The binder covered a patch of short strands and connecting loops, where an oily surface was bordered by polar side chains and exposed backbone. That patch belonged to a DUF3471 domain-containing protein from Trichocoleus, and the binder was a nanobody.

Target sequence: MISNSEHDVNDIGLHLLEPRYLLAKHHPPRQRQAIPVDPNLFDAYVGRYELAPDFILTITKEHDRLYAQATGQSQVELFAETETQFFITEVDVQITFVRDPQGHVKHLILHQAGQDLTAPKLNQDTEL

Starting nanobody: EVQLVESGGGLVQAGGSLRLSCVASGIILELHIMAWYRQPPGNERDWVATIYGVLLGYADSVKGRFTVSRDNAKNTLYLQMNSLEPEDTATYYCWDYENQIWGQGTLVTVSS

Backbone model:
């Protein structure tokens, strides 16, 4: 039995990601279910977001899928709960992309362990 | 009052391993963005690794060799350093982003 899901993994780092865990279904993420979302919405989400100095979350799109990658880590897939709210199956983390009235995204909010962190989207023009 | 106290530094031969500790008081480490930085002799401080909840980040120079972790019961942050190279010689600091507080540092010297 892959038991899930009653466990919250936020107390320990990612070393609990054992290959012998058969499927994330053992832990349906606390009632979270992926929905299909128009992948054309993902283009606005792509970019680099500053979680803290030197600690960047990079959002990429490949085909119709959205991925997140923290600095120095492997990428993980993001699954939509809504058009703007996504979750990760490997750990209990959710991301909200905040769209302005024109549909542009200037920041995301990262949710974990009852805390929210606003991460501004980094601008290519800030590089000189 | 927030305090961060690093320990575990020392002299080690290239290829060796060390584990650094950062004991925190005045905060609950689990709820803060915590990082390791290092300052090589005569150089500026460089980012090494960050931990925030279950999220981890690493500088390219240490990826695959260093591991940041946390023991919540001991309110202690760790940096496991493996396959050490002379270029890893530095004073290592832990850092609490939210309070902008540094520890005093612990010196690591890697000899060839």
């Amino acid at each position: 039995m892959i038991s899930n899901s009653e466990h919250d993994v936020n107390d320990i780092g990612l070393h609990l990601l054992e290959p012998r865990y058969l499927l994330a279904k053992h832990h349906p993420p606390r009632q979270r279910q992926a929905i299909p979302v128009d992948p054309n919405l993902f283009d606005a989400y792509v970019g680099r977001y500053e979680l803290a100095p030197d600690f960047i979350l990079t959002i990429t799109k490949e085909h119709d899928r959205l991925y997140a990658q923290a600095t120095g880590q492997s990428q993980v897939e993001l699954f939509a709960e809504t058009e703007t709210q996504f979750f990760i199956t490997e750990v209990d983390v959710q991301i909200t992309f905040v769209r302005d009235p024109q549909g542009h995204v200037k920041h995301l909010i990262l949710h974990q362990a009852g805390q929210d962190l606003t991460a501004p989207k980094l601008n290519q023009d800030t590089e000189l | 009052e927030v305090q961060l106290v690093e320990s575990g530094g020392g002299l080690v031969q290239a290829g060796g391993s060390l584990r650094l500790s950062c004991v925190a008081s005045g905060i609950i480490l689990e709820l803060h963005i915590m990082a390791w930085y290092r300052q090589p002799p005569g150089n500026e401080r460089d980012w090494v690794a960050t931990i925030y909840g279950v999220l981890l980040g690493y500088a390219d120079s240490v990826k695959g060799r260093f591991t940041v972790s946390r023991d919540n019961a001991k309110n202690t942050l760790y940096l496991q350093m493996n396959s050490l190279e002379p270029e890893d010689t530095a004073t290592y600091y832990c850092w609490d982003y939210e309070n902008q507080i540094w520890g005093q540092g612990t010196l690591v010297t890697v000899s060839s």

Residues are numbered sequentially along each chain, not by an antibody scheme. Every structure and change in binding described here was predicted by computation, not measured.

At the outset, the nanobody's CDR2 loop lay against the target's Phe55, Val91, Leu110, Gln112 and Leu117. CDR1 reached Ala52, Gln115 and Leu117, CDR3 covered Ala52 and Pro53, and the framework met Asp54, Thr71 and Gly72. Each candidate was compared with the parent sequence, the best design up to that point.

## Candidate 1

T50E/Y52S/L55N was predicted to bind far worse, and no reliable pose emerged. These CDR2 positions had rested on the target's Phe55, on Gln112 and Leu117, and on Leu110, respectively. Placing charged or small polar groups over that largely oily surface probably sacrificed hydrophobic packing.

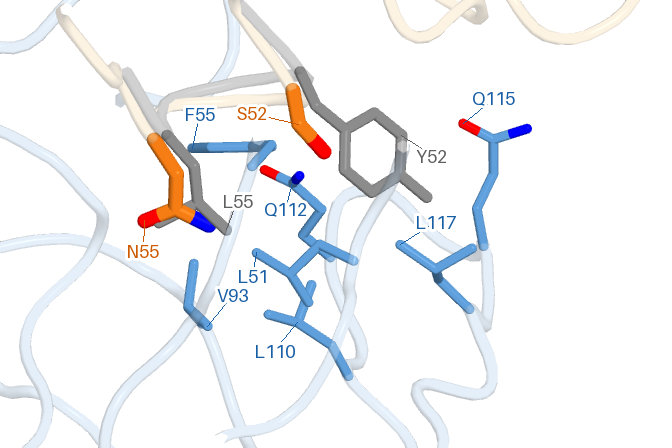
L55N and Y52S are overlaid on the parent pose near the target's Phe55, Leu110 and Gln112, with old side chains gray, new ones orange and target residues blue. Only one of the repeated predictions is pictured each time, with dashes for its possible hydrogen bonds; a bond that most other predictions lack is treated as absent in the text.

## Candidate 2

The calculation strongly disfavored Y52D/V54T/L56Q and could not place it with confidence. In the parent, the binder's Tyr52 had covered the target's Gln112 and Leu117, Val54 had met target Val91, and Leu56 had only grazed the surface. All three replacements were more polar, plausibly a poor match here.

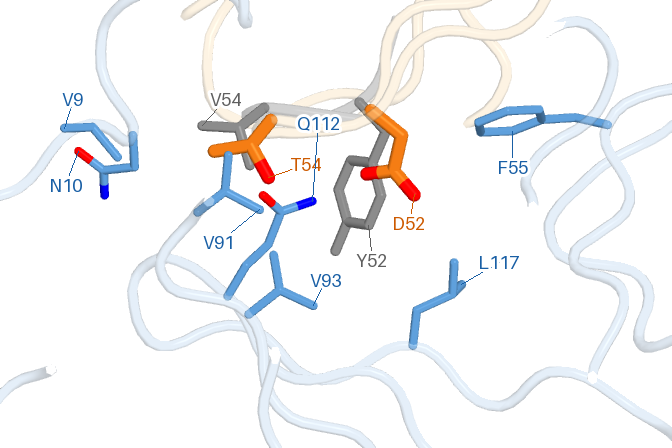
Y52D and V54T are overlaid on the parent pose near the target's Val91, Gln112 and Leu117.

## Candidate 3

L55Y/L56N/Y97F was predicted to destabilize the complex severely, leaving its geometry uncertain. The binder's Leu55 had leaned on target Leu110, and Tyr97 in CDR3 on target Ala52 and Pro53. A bulky tyrosine at 55 may have fitted badly, though the substitutions could not be separated.

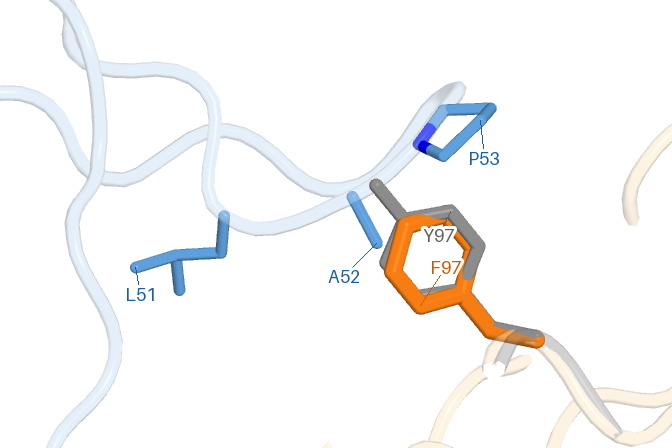
Y97F is overlaid on the parent pose beside the target's Leu51, Ala52 and Pro53.

## Candidate 4

With Y52Q/V54T/L56W, predicted binding was much worse, and no dependable pose was found. The ring that had covered the target's Gln112 and Leu117 was gone, a hydroxyl replaced a methyl near target Val91, and the lightly engaged binder position 56 grew much larger. Any of these could have contributed.

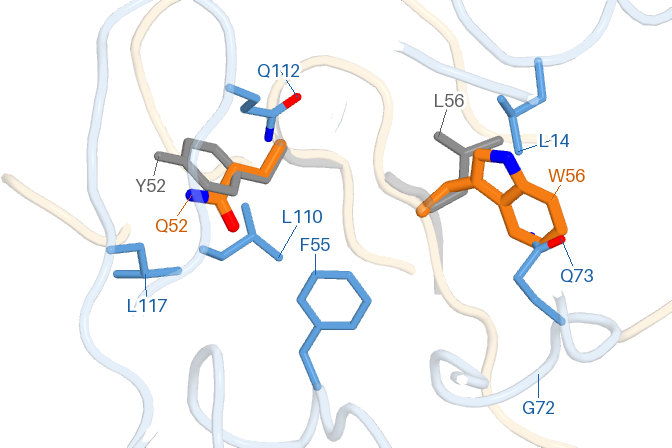
L56W and Y52Q are overlaid on the parent pose near the target's Gln73, Gln112 and Leu117.

## Candidate 5

T50A was predicted to bind better and became the parent sequence. Alanine kept threonine's contact with the target's Phe55, and the binder's Ile33 and Trp47 now reached that ring too. Trimming a polar, branched side chain apparently let its hydrophobic neighbors close in.

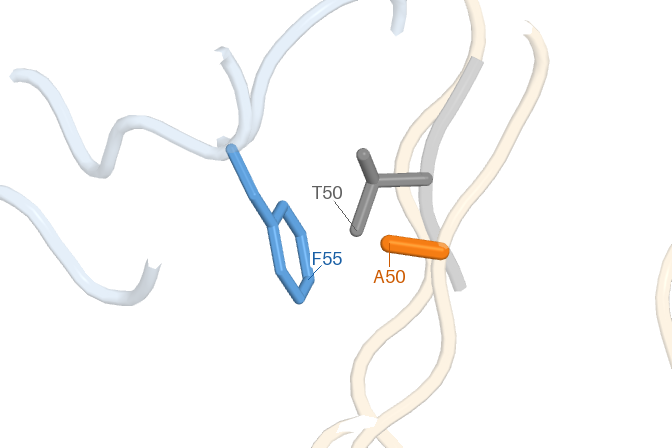
T50A is shown beside the target's Phe55.

## Candidate 6

The calculation favored L55I, which was carried forward. Leucine had packed against the target's Leu110, whereas isoleucine touched both Leu110 and Phe55. With size and hydrophobicity essentially unchanged, the gain likely came from moving the branch point to suit the surface.

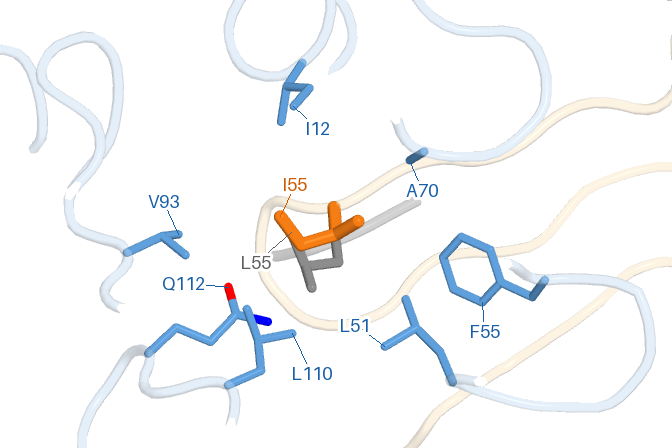
L55I is shown among the target's Phe55, Val93 and Leu110.

## Candidate 7

G57S alone was predicted to bind far worse, with no trustworthy pose. The binder's Gly57 had made only glancing contact with the target's Phe55 and Thr71. There may have been no room for a side chain, or CDR2 may have needed a backbone conformation that glycine adopts most easily.

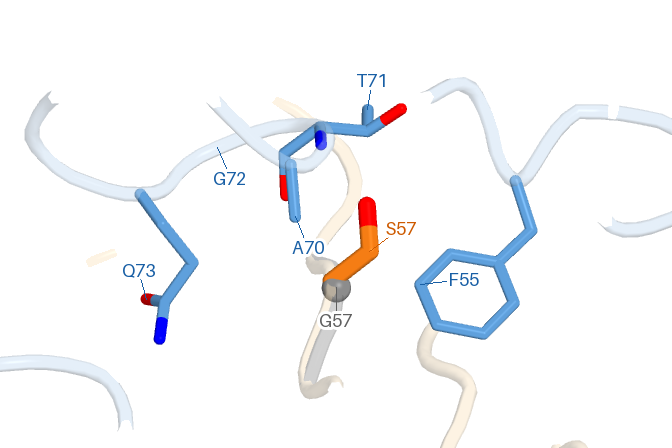
G57S is overlaid on the parent pose near the target's Phe55, Ala70 and Thr71.

## Candidate 8

I33R/Y52S/L56Y was heavily disfavored by the calculation, and its placement remained unresolved. The binder's Ile33, in CDR1, had sat against the target's Ala52, Phe55 and Leu117, an unpromising setting for arginine's charge. Serine at 52 was also too short to replace tyrosine's coverage of target Leu110, Gln112 and Leu117.

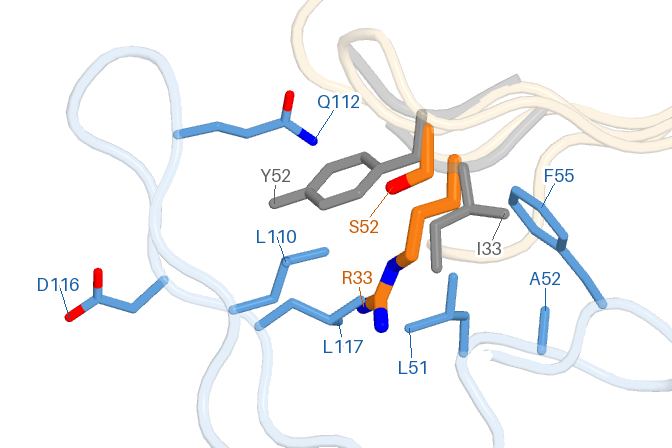
I33R and Y52S are overlaid on the parent pose near the target's Ala52, Phe55 and Leu117.

## Candidate 9

V54P/L56F/Y58Q was predicted to stabilize the complex and became the new parent. The pose shifted, and proline added the target's Val93 to valine's contact with Val91. Phenylalanine settled against target Gln73, which leucine had merely brushed. Glutamine kept tyrosine's backbone pairing with target Thr71 and added hydrogen bonds to Gln73 and the backbone of Gly72.

The binder's backbone hydrogen bonds to target Gln112 from positions 52 and 54 disappeared, while one formed from Glu30. Broader packing and a better-matched polar rim may together have explained the gain.

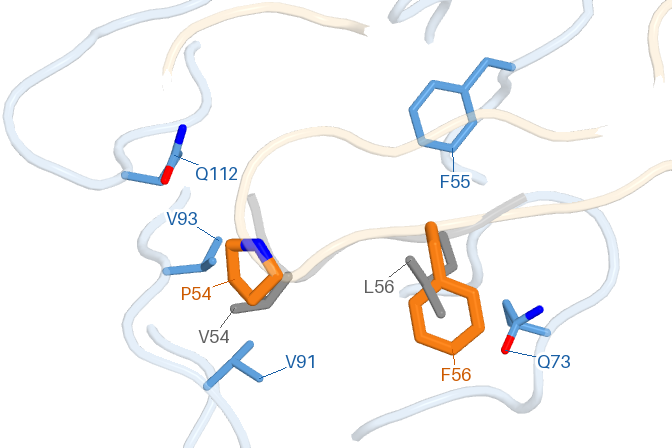
V54P and L56F are shown with the target's Gln73, Val91 and Val93, the old binder overlaid on the new pose.

## Candidate 10

L31R was predicted to bind worse. Leucine in CDR1 had touched the target's Arg20, Ala24 and Gln115, but arginine retained only Gln115. The pose moved, and the binder's Gln58 lost its hydrogen bonds to target Gly72 and Gln73. Repulsion from target Arg20 was one possible cause.

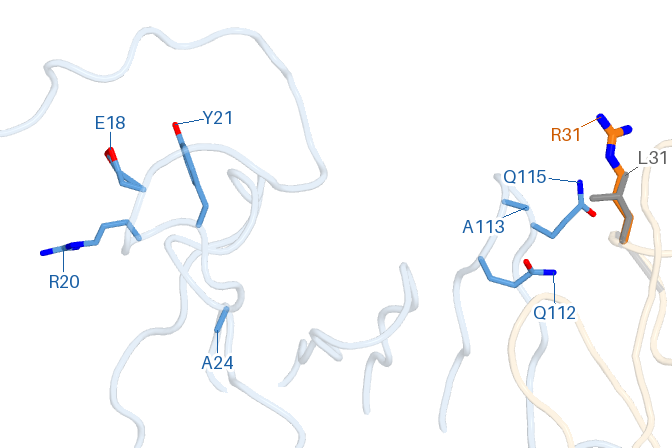
L31R is shown near the target's Arg20, Ala24 and Gln115.

## Candidate 11

The calculation strongly disfavored P54E, yielding no convincing pose. Proline had nestled against the target's Val91 and Val93. Glutamate would bring a charge to that nonpolar spot and remove proline's constraint on the loop, both plausible costs.

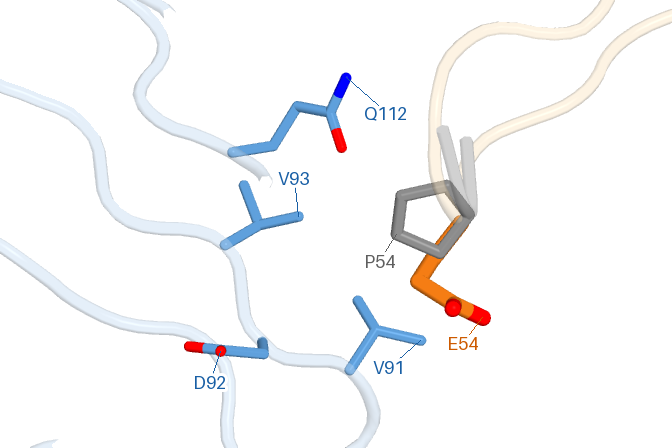
P54E is overlaid on the parent pose near the target's Val91, Asp92 and Val93.

## Candidate 12

L31Y/I33V/Y97K was predicted to bind better, and all three substitutions were kept. In a shifted pose, tyrosine at 31 exchanged the target's Arg20 and Ala24 for Ala113 while holding Gln115. The smaller valine retained target Phe55 and Leu117 but released Leu51 and Ala52.

Lysine at 97 gave up tyrosine's contact with target Pro53, lay along Leu51 and Ala52, and hydrogen-bonded to the Leu51 backbone. Its long carbon chain and polar tip seemed suited to this edge, although no substitution was tested alone.

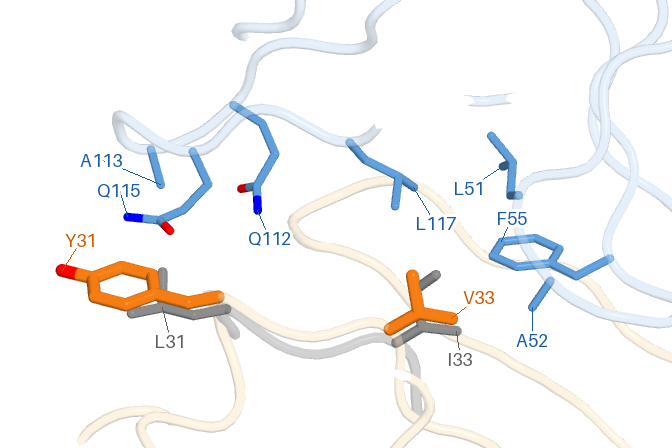
I33V and L31Y are shown with the target's Phe55, Ala113, Gln115 and Leu117.

## Candidate 13

Y31G/F56D/Q58R was predicted to destabilize the complex. Glycine surrendered tyrosine's packing on the target's Ala113 and Gln115. Aspartate replaced phenylalanine's packing on target Gln73 with a hydrogen bond, while arginine kept the Thr71 backbone pairing but lost the bond to Gly72. The binder's Glu30 also let go of target Gln112, and Lys97 stopped packing on target Leu51. One new bond apparently could not offset these losses.

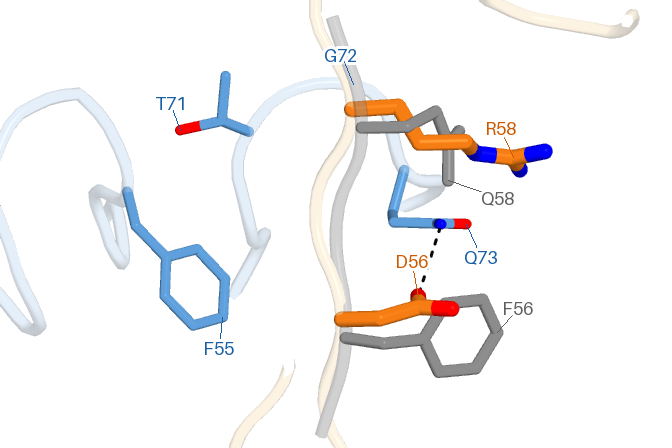
F56D and Q58R are shown beside the target's Thr71, Gly72 and Gln73.

## Candidate 14

Much worse binding was predicted for Y31N/Y52F/G53A, which lacked a credible pose. The ring covering the target's Ala113 and Gln115 was removed, position 52 lost only its hydroxyl, and a methyl appeared at 53, where glycine had skimmed target Gln112. That methyl may have strained CDR2, but its effect was not isolated.

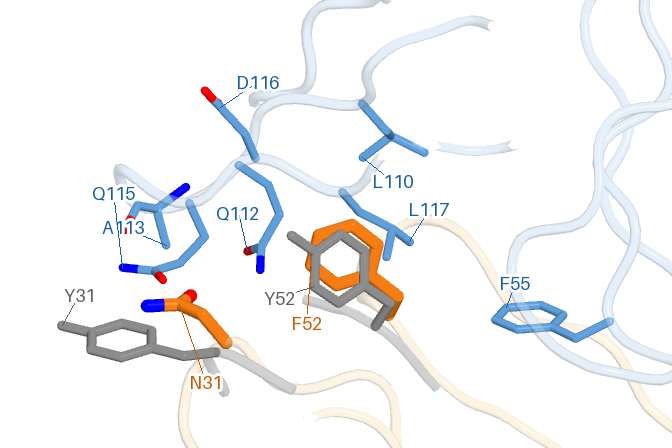
Y52F and Y31N are overlaid on the parent pose near the target's Leu110, Gln112 and Gln115.

## Candidate 15

F56I left predicted binding about the same, so the parent sequence stayed. Isoleucine only brushed the target's Gln73, where phenylalanine had packed, and the binder's Gln58 lost its bond to the target's Gly72 backbone. Neither contact therefore seemed essential.

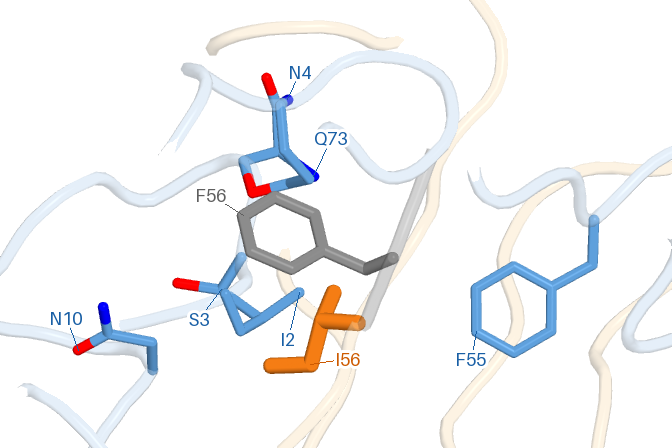
F56I is shown near the target's Phe55 and Gln73.

## Candidate 16

I55V/G57Y/K97Y was predicted to destabilize the complex greatly, and no pose could be trusted. Valine shortened a side chain that had reached the target's Phe55, Val93 and Leu110, and restoring tyrosine at 97 removed the lysine bonded to target Leu51. Since even serine had been disfavored at binder position 57, tyrosine there was the leading suspect.

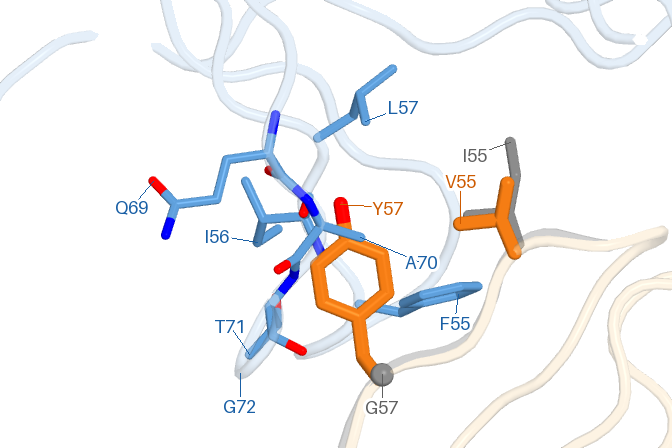
G57Y and I55V are overlaid on the parent pose near the target's Phe55, Ala70 and Thr71.

## Candidate 17

G53N was strongly disfavored by the calculation. Where glycine had scarcely met the target's Gln112, the new residue formed a backbone hydrogen bond to it. However, the binder's Glu30 lost its own bond to Gln112, and Tyr31 left target Ala113. A side chain here may have disturbed neighboring CDR1, though these contacts hardly explained so large a drop.

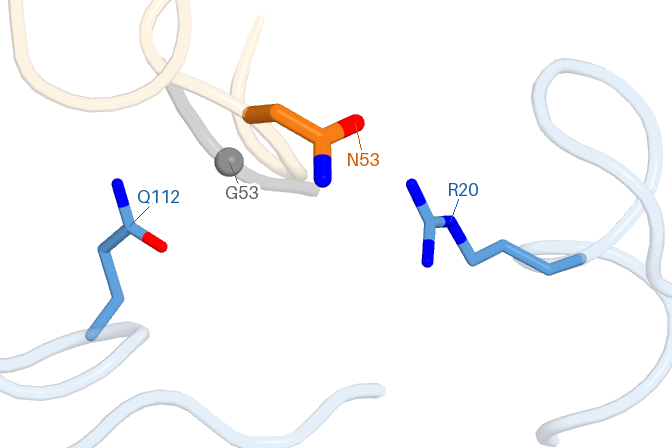
G53N is shown with the target's Arg20 and Gln112.

## What the predictions favored

The best design was candidate 12, which combined L31Y/I33V/T50A/V54P/L55I/L56F/Y58Q/Y97K. It had a confidently modelled interface and was predicted to bind far better than the starting nanobody.

Final nanobody: EVQLVESGGGLVQAGGSLRLSCVASGIILEYHVMAWYRQPPGNERDWVAAIYGPIFGQADSVKGRFTVSRDNAKNTLYLQMNSLEPEDTATYYCWDKENQIWGQGTLVTVSS

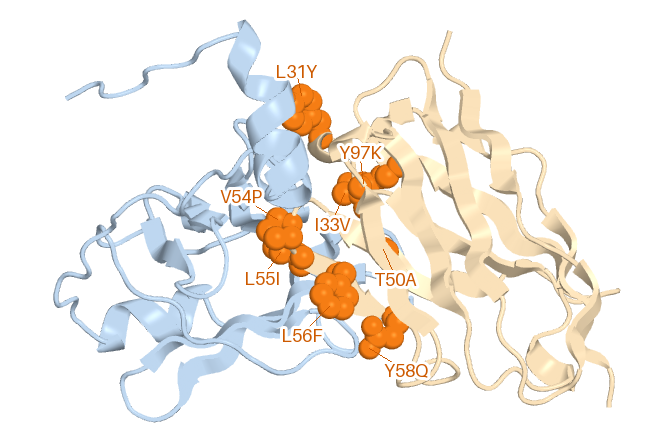
The final complex is shown with the target pale blue, the binder pale orange and the substituted side chains as orange spheres.

The predictions favored close, nonpolar packing around the target's Phe55, supplied by the binder's Val33, Trp47, Ala50 and Ile55. A small side chain at 50 and isoleucine at 55 had the clearest support, since each helped alone. The binder's Pro54 covered target Val91 and Val93, and Tyr52 spanned target Leu110, Gln112 and Leu117. Every candidate replacing that tyrosine was disfavored, though always with other substitutions present.

Around the rim, the favored design offered hydrogen bonds to exposed target backbone, from Gln58 to Thr71 and Gly72 and from Lys97 to Leu51. The binder's Tyr31 covered target Ala113 and Gln115, Trp95 rested on target Pro53, and position 56 accepted either phenylalanine or isoleucine.

The calculations argued against arginine at binder position 31, charge over the hydrophobic patch, most clearly at 54, and replacing the glycines at 53 and 57.